Biochemist: The target is a phage gp6-like head-tail connector protein.

Its sequence is: MTVTDTLSQADELRLNTISDEQKAAWVIGLDQQIGERIDMASYIHSWPAGDGELLLPAPYDRVYVLYLCSQIDYYNNETALYGNDKAVYDEAMSEAMAWWRRQHCPDDTGNVQVMG

The starting minibinder, 88 residues long, is: SAVAELLERGIRELRQGLEELIRRAVRDARDLDRLLERAREIFERYAGLIRAEQRANPGVSAEASIRELRKRLNRPMKEIVEEAEALA

Here is the predicted structure of the unmutated complex.
């Protein structure tokens, strides 16, 4: 999933007047936060020029669309929708991070665990 | 047809959501009436295009048609809100 893909999917789900640049900035910011949590550098620093694949693979890349929908609803003062979006996003992010930990569980065998 | 009925229901709901979005975004009552009229005009033009496209491609679902309409409306409605902000 790319930043462009994320914007397109969110725009299919939420009528909004928010600039593509602002929405892209939110998605890029999330990918950078995810990178910090999983100790990987996000490759995406700008849009559309720097667009590319986001860090999380399918099906965990759903966090990006869920996050963006939540930000759109928050921006539009849709408090009830935002609360629901946040809950679904939090669950999806928790699942993604649990998946990551299962793939990269820390080991006490010294300094071989860069991701850990 | 069932698809046409679902499509028209979706269009009515989306029109209502668009009007609410513009009302929240526009602060001046005078500008509100003018900008709502312009938003409605743009909406009906895009809804007309979506209806024609669905008729030409009967396999396209009402839901898919509404998602496409919603996506296409983003930029024109952003332009209306920006115009309103410049006038404020």
């Amino acid at each position: 999933m790319t930043v462009t893909d994320t914007l397109s999917q969110a725009d299919e789900l939420r009528l909004n007047t928010i600039s593509d640049e602002q929405k892209a900035a939110w998605v890029i910011g999330l990918d950078q936060q995810i990178g910090e949590r999983i100790d990987m550098a996000s490759y995406i620093h700008s849009w559309p020029a720097g667009d590319g694949e986001l860090l999380l693979p399918a099906p965990y890349d759903r966090v990006y669309v869920l996050y963006l929908c939540s930000q759109i609803d928050y921006y539009n003062n849709e408090t009830a929708l935002y609360g629901n979006d946040k809950a679904v996003y939090d669950e999806a992010m928790s699942e993604a991070m649990a998946w990551w930990r299962r793939q990269h569980c820390p080991d006490d065998t010294g300094n071989v665990q860069v991701m850990g | 047809s069932a698809v046409a009925e679902l499509l028209e229901r979706g269009i009515r709901e989306l029109r209502q959501g668009l009007e609410e979005l513009i009302r929240r975004a526009v602060r001046d009552a005078r500008d509100l009436d003018r900008l709502l009229e312009r938003a409605r005009e743009i909406f009906e033009r895009y809804a007309g295009l979506i209806r024609a496209e669905q008729r030409a491609n009967p396999g396209v679902s009402a839901e898919a048609s509404i998602r496409e309409l919603r996506k296409r409306l983003n930029r024109p409605m952003k332009e209306i809100v920006e115009e309103a902000e410049a006038l404020a």

Where do they meet?

Structural biologist: Mainly along the target's loop from R14 to S19, flanked by acidic D11, E12 and D20. Binder helices 1 and 3 surround target L15, and helix 3 supplies hydrogen bonds. Every structure and binding outcome here is computed, not measured.

Biochemist: Each step mutates the best design so far, the parent. What does K71->R do?

Structural biologist: Predicted binding stays about the same, so the parent remains. Both side chains lie against target D11 and E12 from helix 3, consistent with exchanging one long, positive residue for another. Binder E68 also comes near the like-charged target E12.

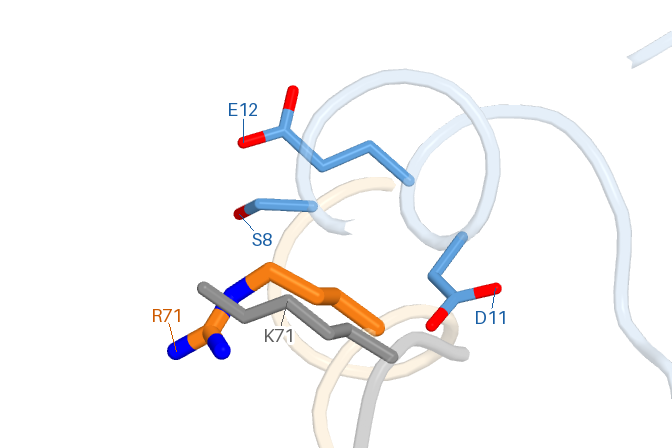
K71->R beside target S8, D11 and E12, with the old side chain gray, the new one orange and target residues blue. In every panel, a dashed line is a polar contact in that particular model; only those that persist from model to model count as bonds in the text.

Biochemist: What about L14->H, L18->K and K78->I?

Structural biologist: That variant is predicted to bind worse and is dropped. Both helix 1 leucines touch target L15 in the parent, while K78 meets target T17 and S19. The variant cannot be placed reliably, but polar replacements plausibly make poorer partners for a leucine.

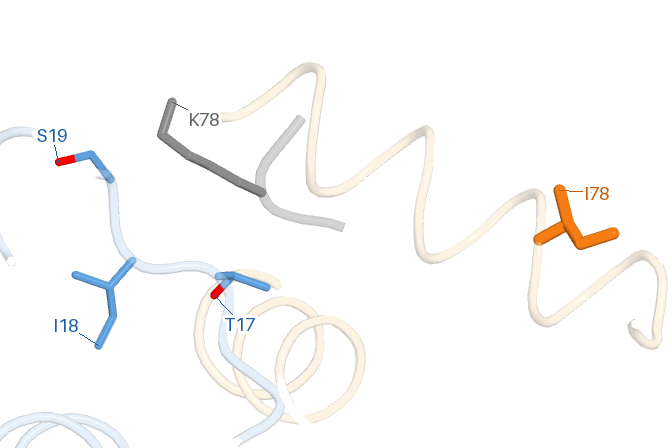
K78->I overlaid on the parent's pose, near target T17, I18 and S19.

Biochemist: And G17->E, K71->R and K78->R?

Structural biologist: The modelled interface improves, and this becomes the parent. R78 keeps the lysine's contacts, adds target I18 and forms a salt bridge with D20, although it approaches positive K23. R71 gains a backbone hydrogen bond with target D11. Glycine 17 only grazes target L15, and its replacement has no stable contact.

The binder also shifts: its L18 and L21 leave target L15, which its F43 now meets. Binder M77 reaches target T17, and N74 gains a hydrogen bond to target D11. No single mutation can take the credit.

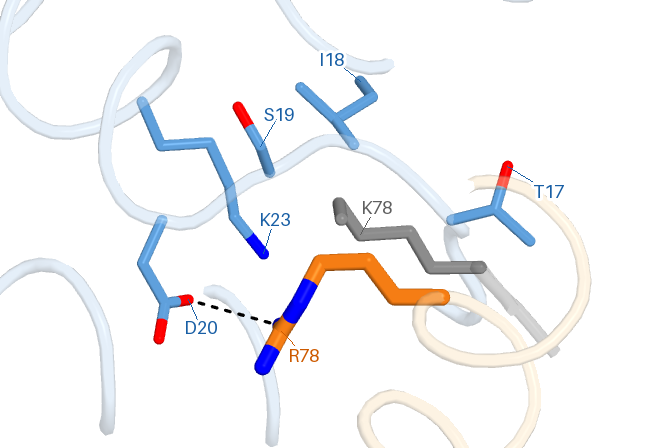
K78->R with target T17, I18, S19, D20 and K23.

Biochemist: How do R70->Q, N74->Y and R78->F fare?

Structural biologist: Predicted binding is far weaker, so the parent stays. Its R70 hydrogen-bonds to the backbone of target E12, and N74 to the backbone of target D11, R14 and N16. The variant's placement is uncertain; the mutations probably disrupt this network, and phenylalanine cannot keep the salt bridge to target D20.

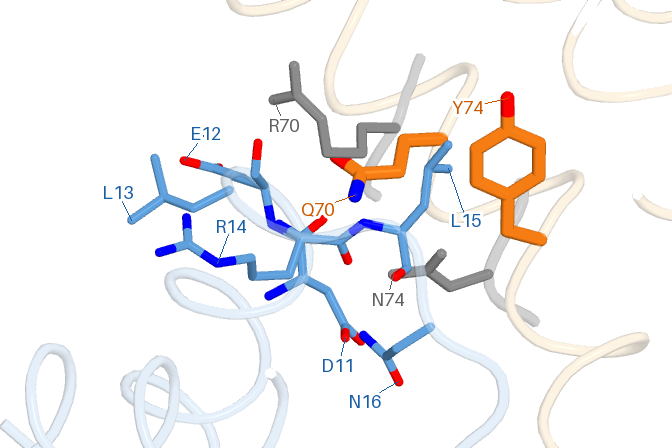
R70->Q and N74->Y overlaid on the parent's pose, along target D11 to N16.

Biochemist: What happens with V81->L?

Structural biologist: The modelled interface deteriorates, and valine is kept. Either residue rests on target T17 from helix 3, but with leucine, binder R78 loses target I18. The longer side chain may nudge the helix away from the loop.

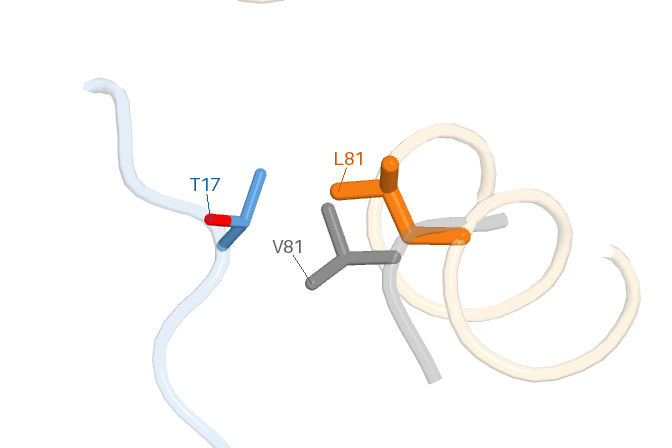
V81->L beside target T17.

Biochemist: And R70->A alone?

Structural biologist: It is predicted to bind far worse, so arginine stays. Besides its hydrogen bond, R70 lies along target E12 through L15. No dependable pose emerges for alanine, whose methyl group presumably replaces neither the reach nor the bonding.

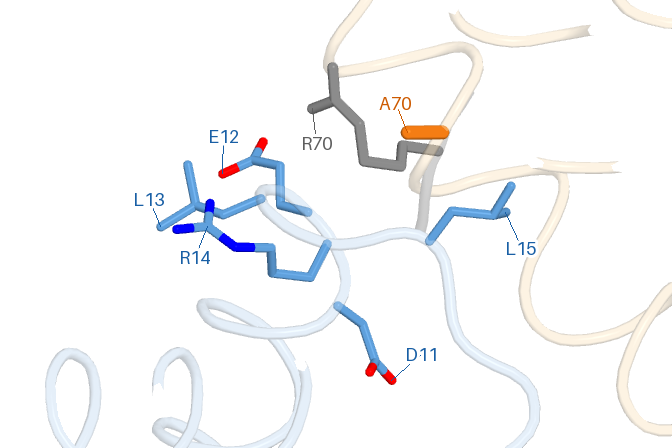
R70->A with target D11 through L15.

Biochemist: What comes of R67->K, R70->L and M77->V?

Structural biologist: The modelled interface deteriorates sharply, and none is retained. In the parent's helix 3, R67 touches target E12 and M77 covers target L15 to T17. The new contacts are unclear, but leucine cannot donate R70's side-chain hydrogen bond, and valine has less reach than methionine.

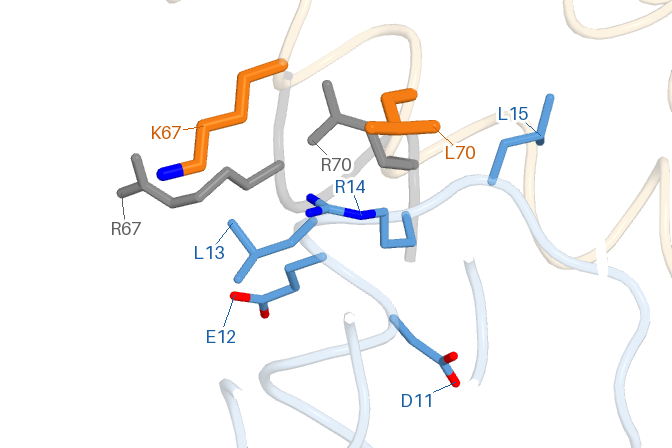
R70->L and R67->K near target D11 through L15.

Biochemist: How about L36->Q, F43->L and R78->Y?

Structural biologist: This design is predicted to bind much more weakly and is set aside. On the parent's helix 2, F43 touches target L15, while L36 has no lasting target contact. Without a trustworthy pose, I can only suggest reduced packing, the loss of R78's salt bridge, or glutamine disturbing the binder's fold.

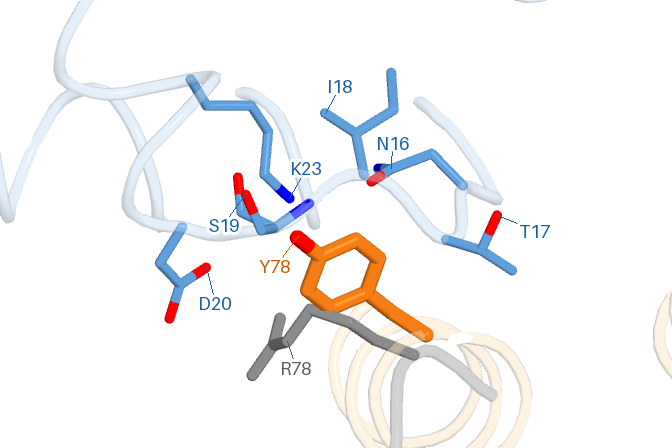
R78->Y overlaid on the parent's pose, near target N16 to D20 and K23.

Biochemist: What do R70->T, N74->V and M77->Q give?

Structural biologist: Worse predicted binding, leaving the parent unchanged. The original residues together span target D11 to T17. Their replacements cannot be positioned with confidence, though short, branched threonine and valine seem ill suited to reproducing the bonds to the target's backbone.

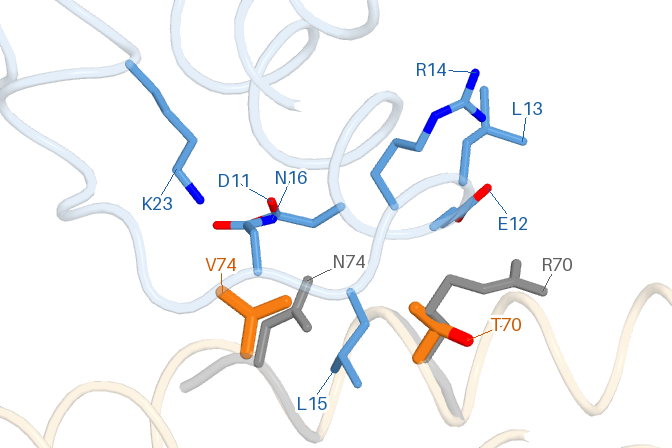
N74->V and R70->T with target D11 to N16 and K23.

Biochemist: And R67->L by itself?

Structural biologist: The binder is predicted to bind far more weakly, so R67 remains. Arginine's contact with target E12 looks too modest to explain so much, and the variant has no settled pose. A positive charge may matter beside this acidic patch.

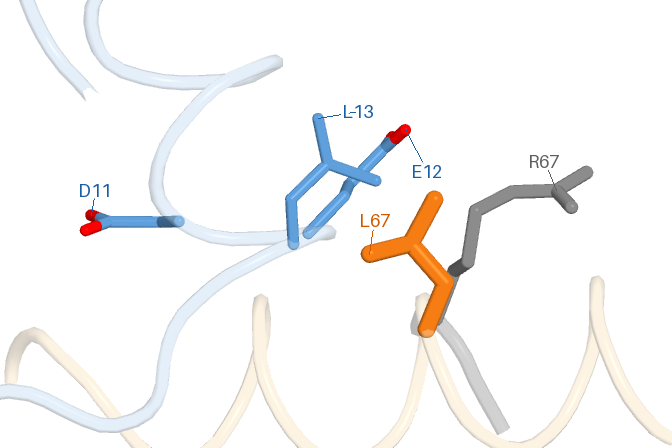
R67->L overlaid on the parent's pose, beside target D11, E12 and L13.

Biochemist: What does R78->P do?

Structural biologist: The modelled interface improves greatly, giving a new parent. Proline still touches target T17, I18 and S19, shedding both the salt bridge to D20 and the like-charge approach to K23. The binder repositions, bringing its E17, L18 and L21 onto target L15 as F43 leaves; its N74 stops packing against target N16.

Proline often strains a helix, but here it may reshape helix 3 helpfully. Relief of repulsion could contribute, although the earlier uncharged replacements, made alongside other mutations, show no benefit.

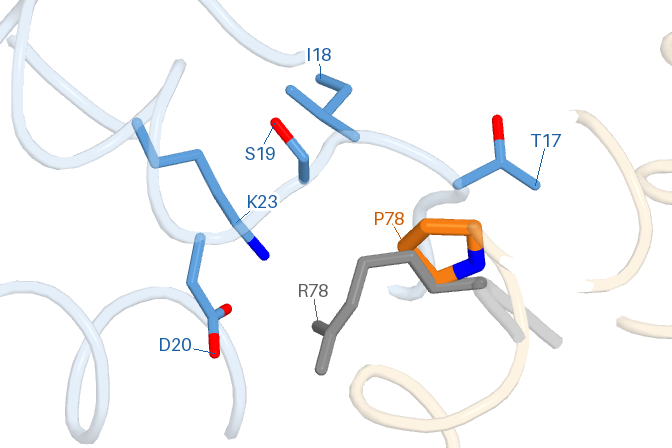
R78->P with target T17, I18, S19, D20 and K23.

Biochemist: From there, what about L21->V, R67->Q and V81->L?

Structural biologist: They are predicted to make binding much worse and are discarded. The parent's L21 spans target L15 to T17, V81 touches target T17, and R67 now forms a salt bridge with target E12. The variant's geometry is unresolved, but glutamine removes that charge, and V81->L is already unfavorable in the previous parent.

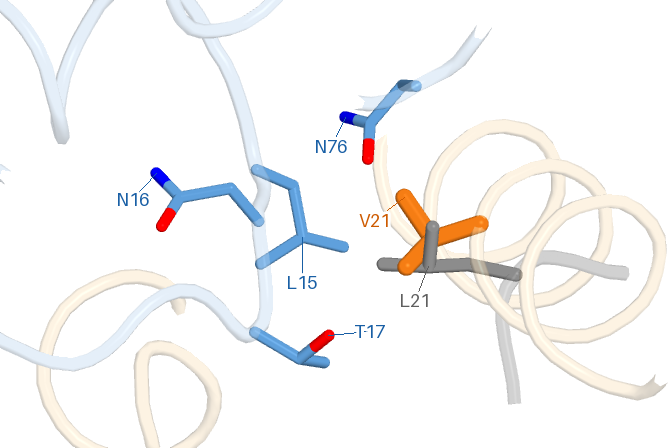
L21->V near target L15, N16, T17 and N76.

Biochemist: And E17->L, L21->I and I22->Y?

Structural biologist: The modelled interface deteriorates greatly, so the parent holds. Its E17 and L21 meet target L15, while I22 just brushes target T17. No reliable arrangement emerges; altered branching and added bulk might spoil the fit of helix 1.

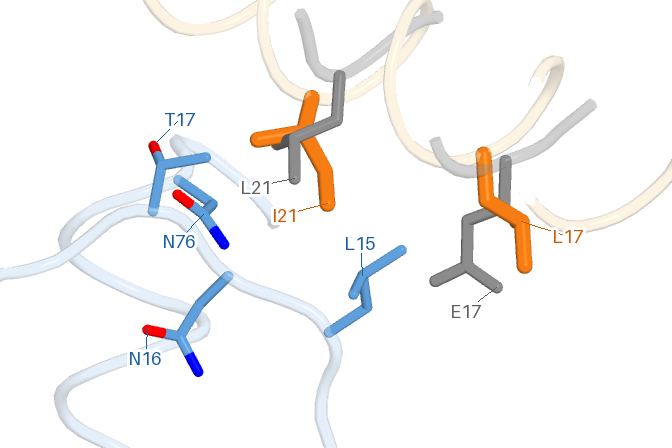
L21->I and E17->L near target L15, N16, T17 and N76.

Biochemist: How does the step with G10->A, E17->G and D28->S go?

Structural biologist: Predicted binding is far weaker, and nothing carries forward. Of these parent residues, only E17 steadily touches the target, at L15. With the variant's pose unknown, one inference is that glycine removes this packing and loosens helix 1.

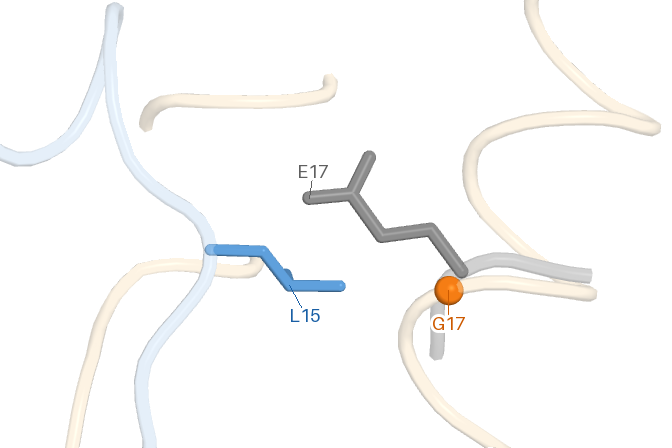
E17->G overlaid on the parent's pose, beside target L15.

Biochemist: What about L18->M, L32->P and P78->N?

Structural biologist: This variant is predicted to bind more tightly and becomes the parent. N78 keeps proline's contacts with target I18 and S19 and hydrogen-bonds to the backbone of T17. M18 only skims target L15, which binder L14 now contacts, and position 32 in helix 2 has no steady target partner either way.

Binder N74 trades its hydrogen bonds with target D11 and R14 for ones to N16 and the I18 backbone. N78's new bond is an appealing explanation, but the mutations are not separated.

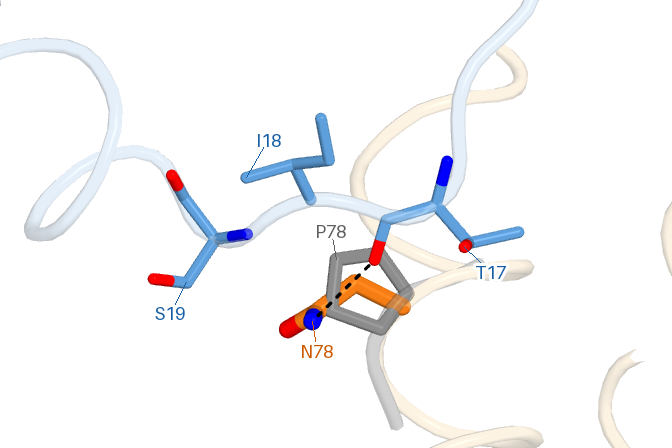
P78->N with target T17, I18 and S19.

Biochemist: And E17->Q, R71->K and L73->A?

Structural biologist: The design is predicted to bind worse and is not kept. Q17 and A73 scarcely reach target L15, where their predecessors pack, and binder L21 loses target N16 and T17. K71 gives up target S8 but gains a salt bridge with E12, while binder N74 exchanges a bond to target N16 for bonds to D11 and R14. The lost packing seems to outweigh these gains.

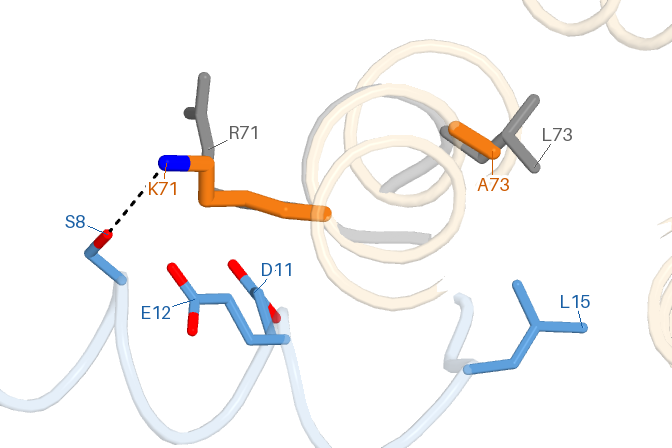
R71->K and L73->A with target S8, D11, E12 and L15.

Biochemist: Which design is best overall?

Structural biologist: The one carrying G17->E, L18->M, L32->P, K71->R and K78->N relative to the start. It is predicted to bind far better than the starting design, with a confidently modelled interface.

Its sequence is: SAVAELLERGIRELRQEMEELIRRAVRDARDPDRLLERAREIFERYAGLIRAEQRANPGVSAEASIRELRRRLNRPMNEIVEEAEALA

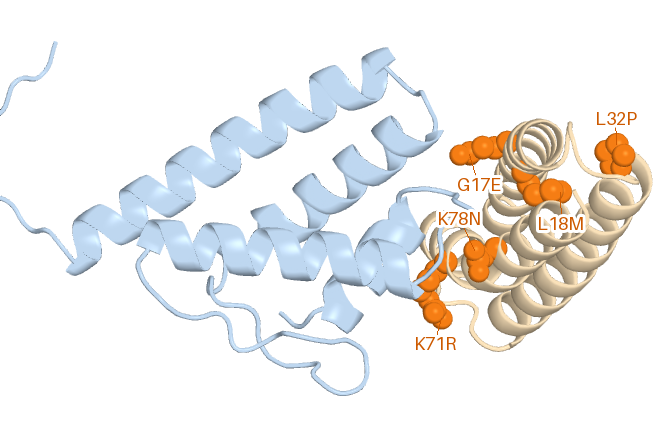
The whole final complex, with the target pale blue, the binder pale orange and side chains that differ from the start as orange spheres.

Biochemist: So what does this target want from a binder?

Structural biologist: The predictions favor a polar helix 3 laid along the target's loop. Arginines at binder positions 67 and 70, beside target E12, have the clearest support from single mutations, while 71 accepts lysine or arginine in the starting design. Asparagines at 74 and 78 hydrogen-bond to the loop's backbone, and proline also suits 78.

They also favor surrounding target L15 with binder L14, L21, L73 and E17, and keeping compact V81 against target T17. They disfavor alanine at 70 and leucine at 67 or 81. Less certainly, because those mutations come in groups, they argue against aromatics at 74 or 78 and against thinning the packing around target L15.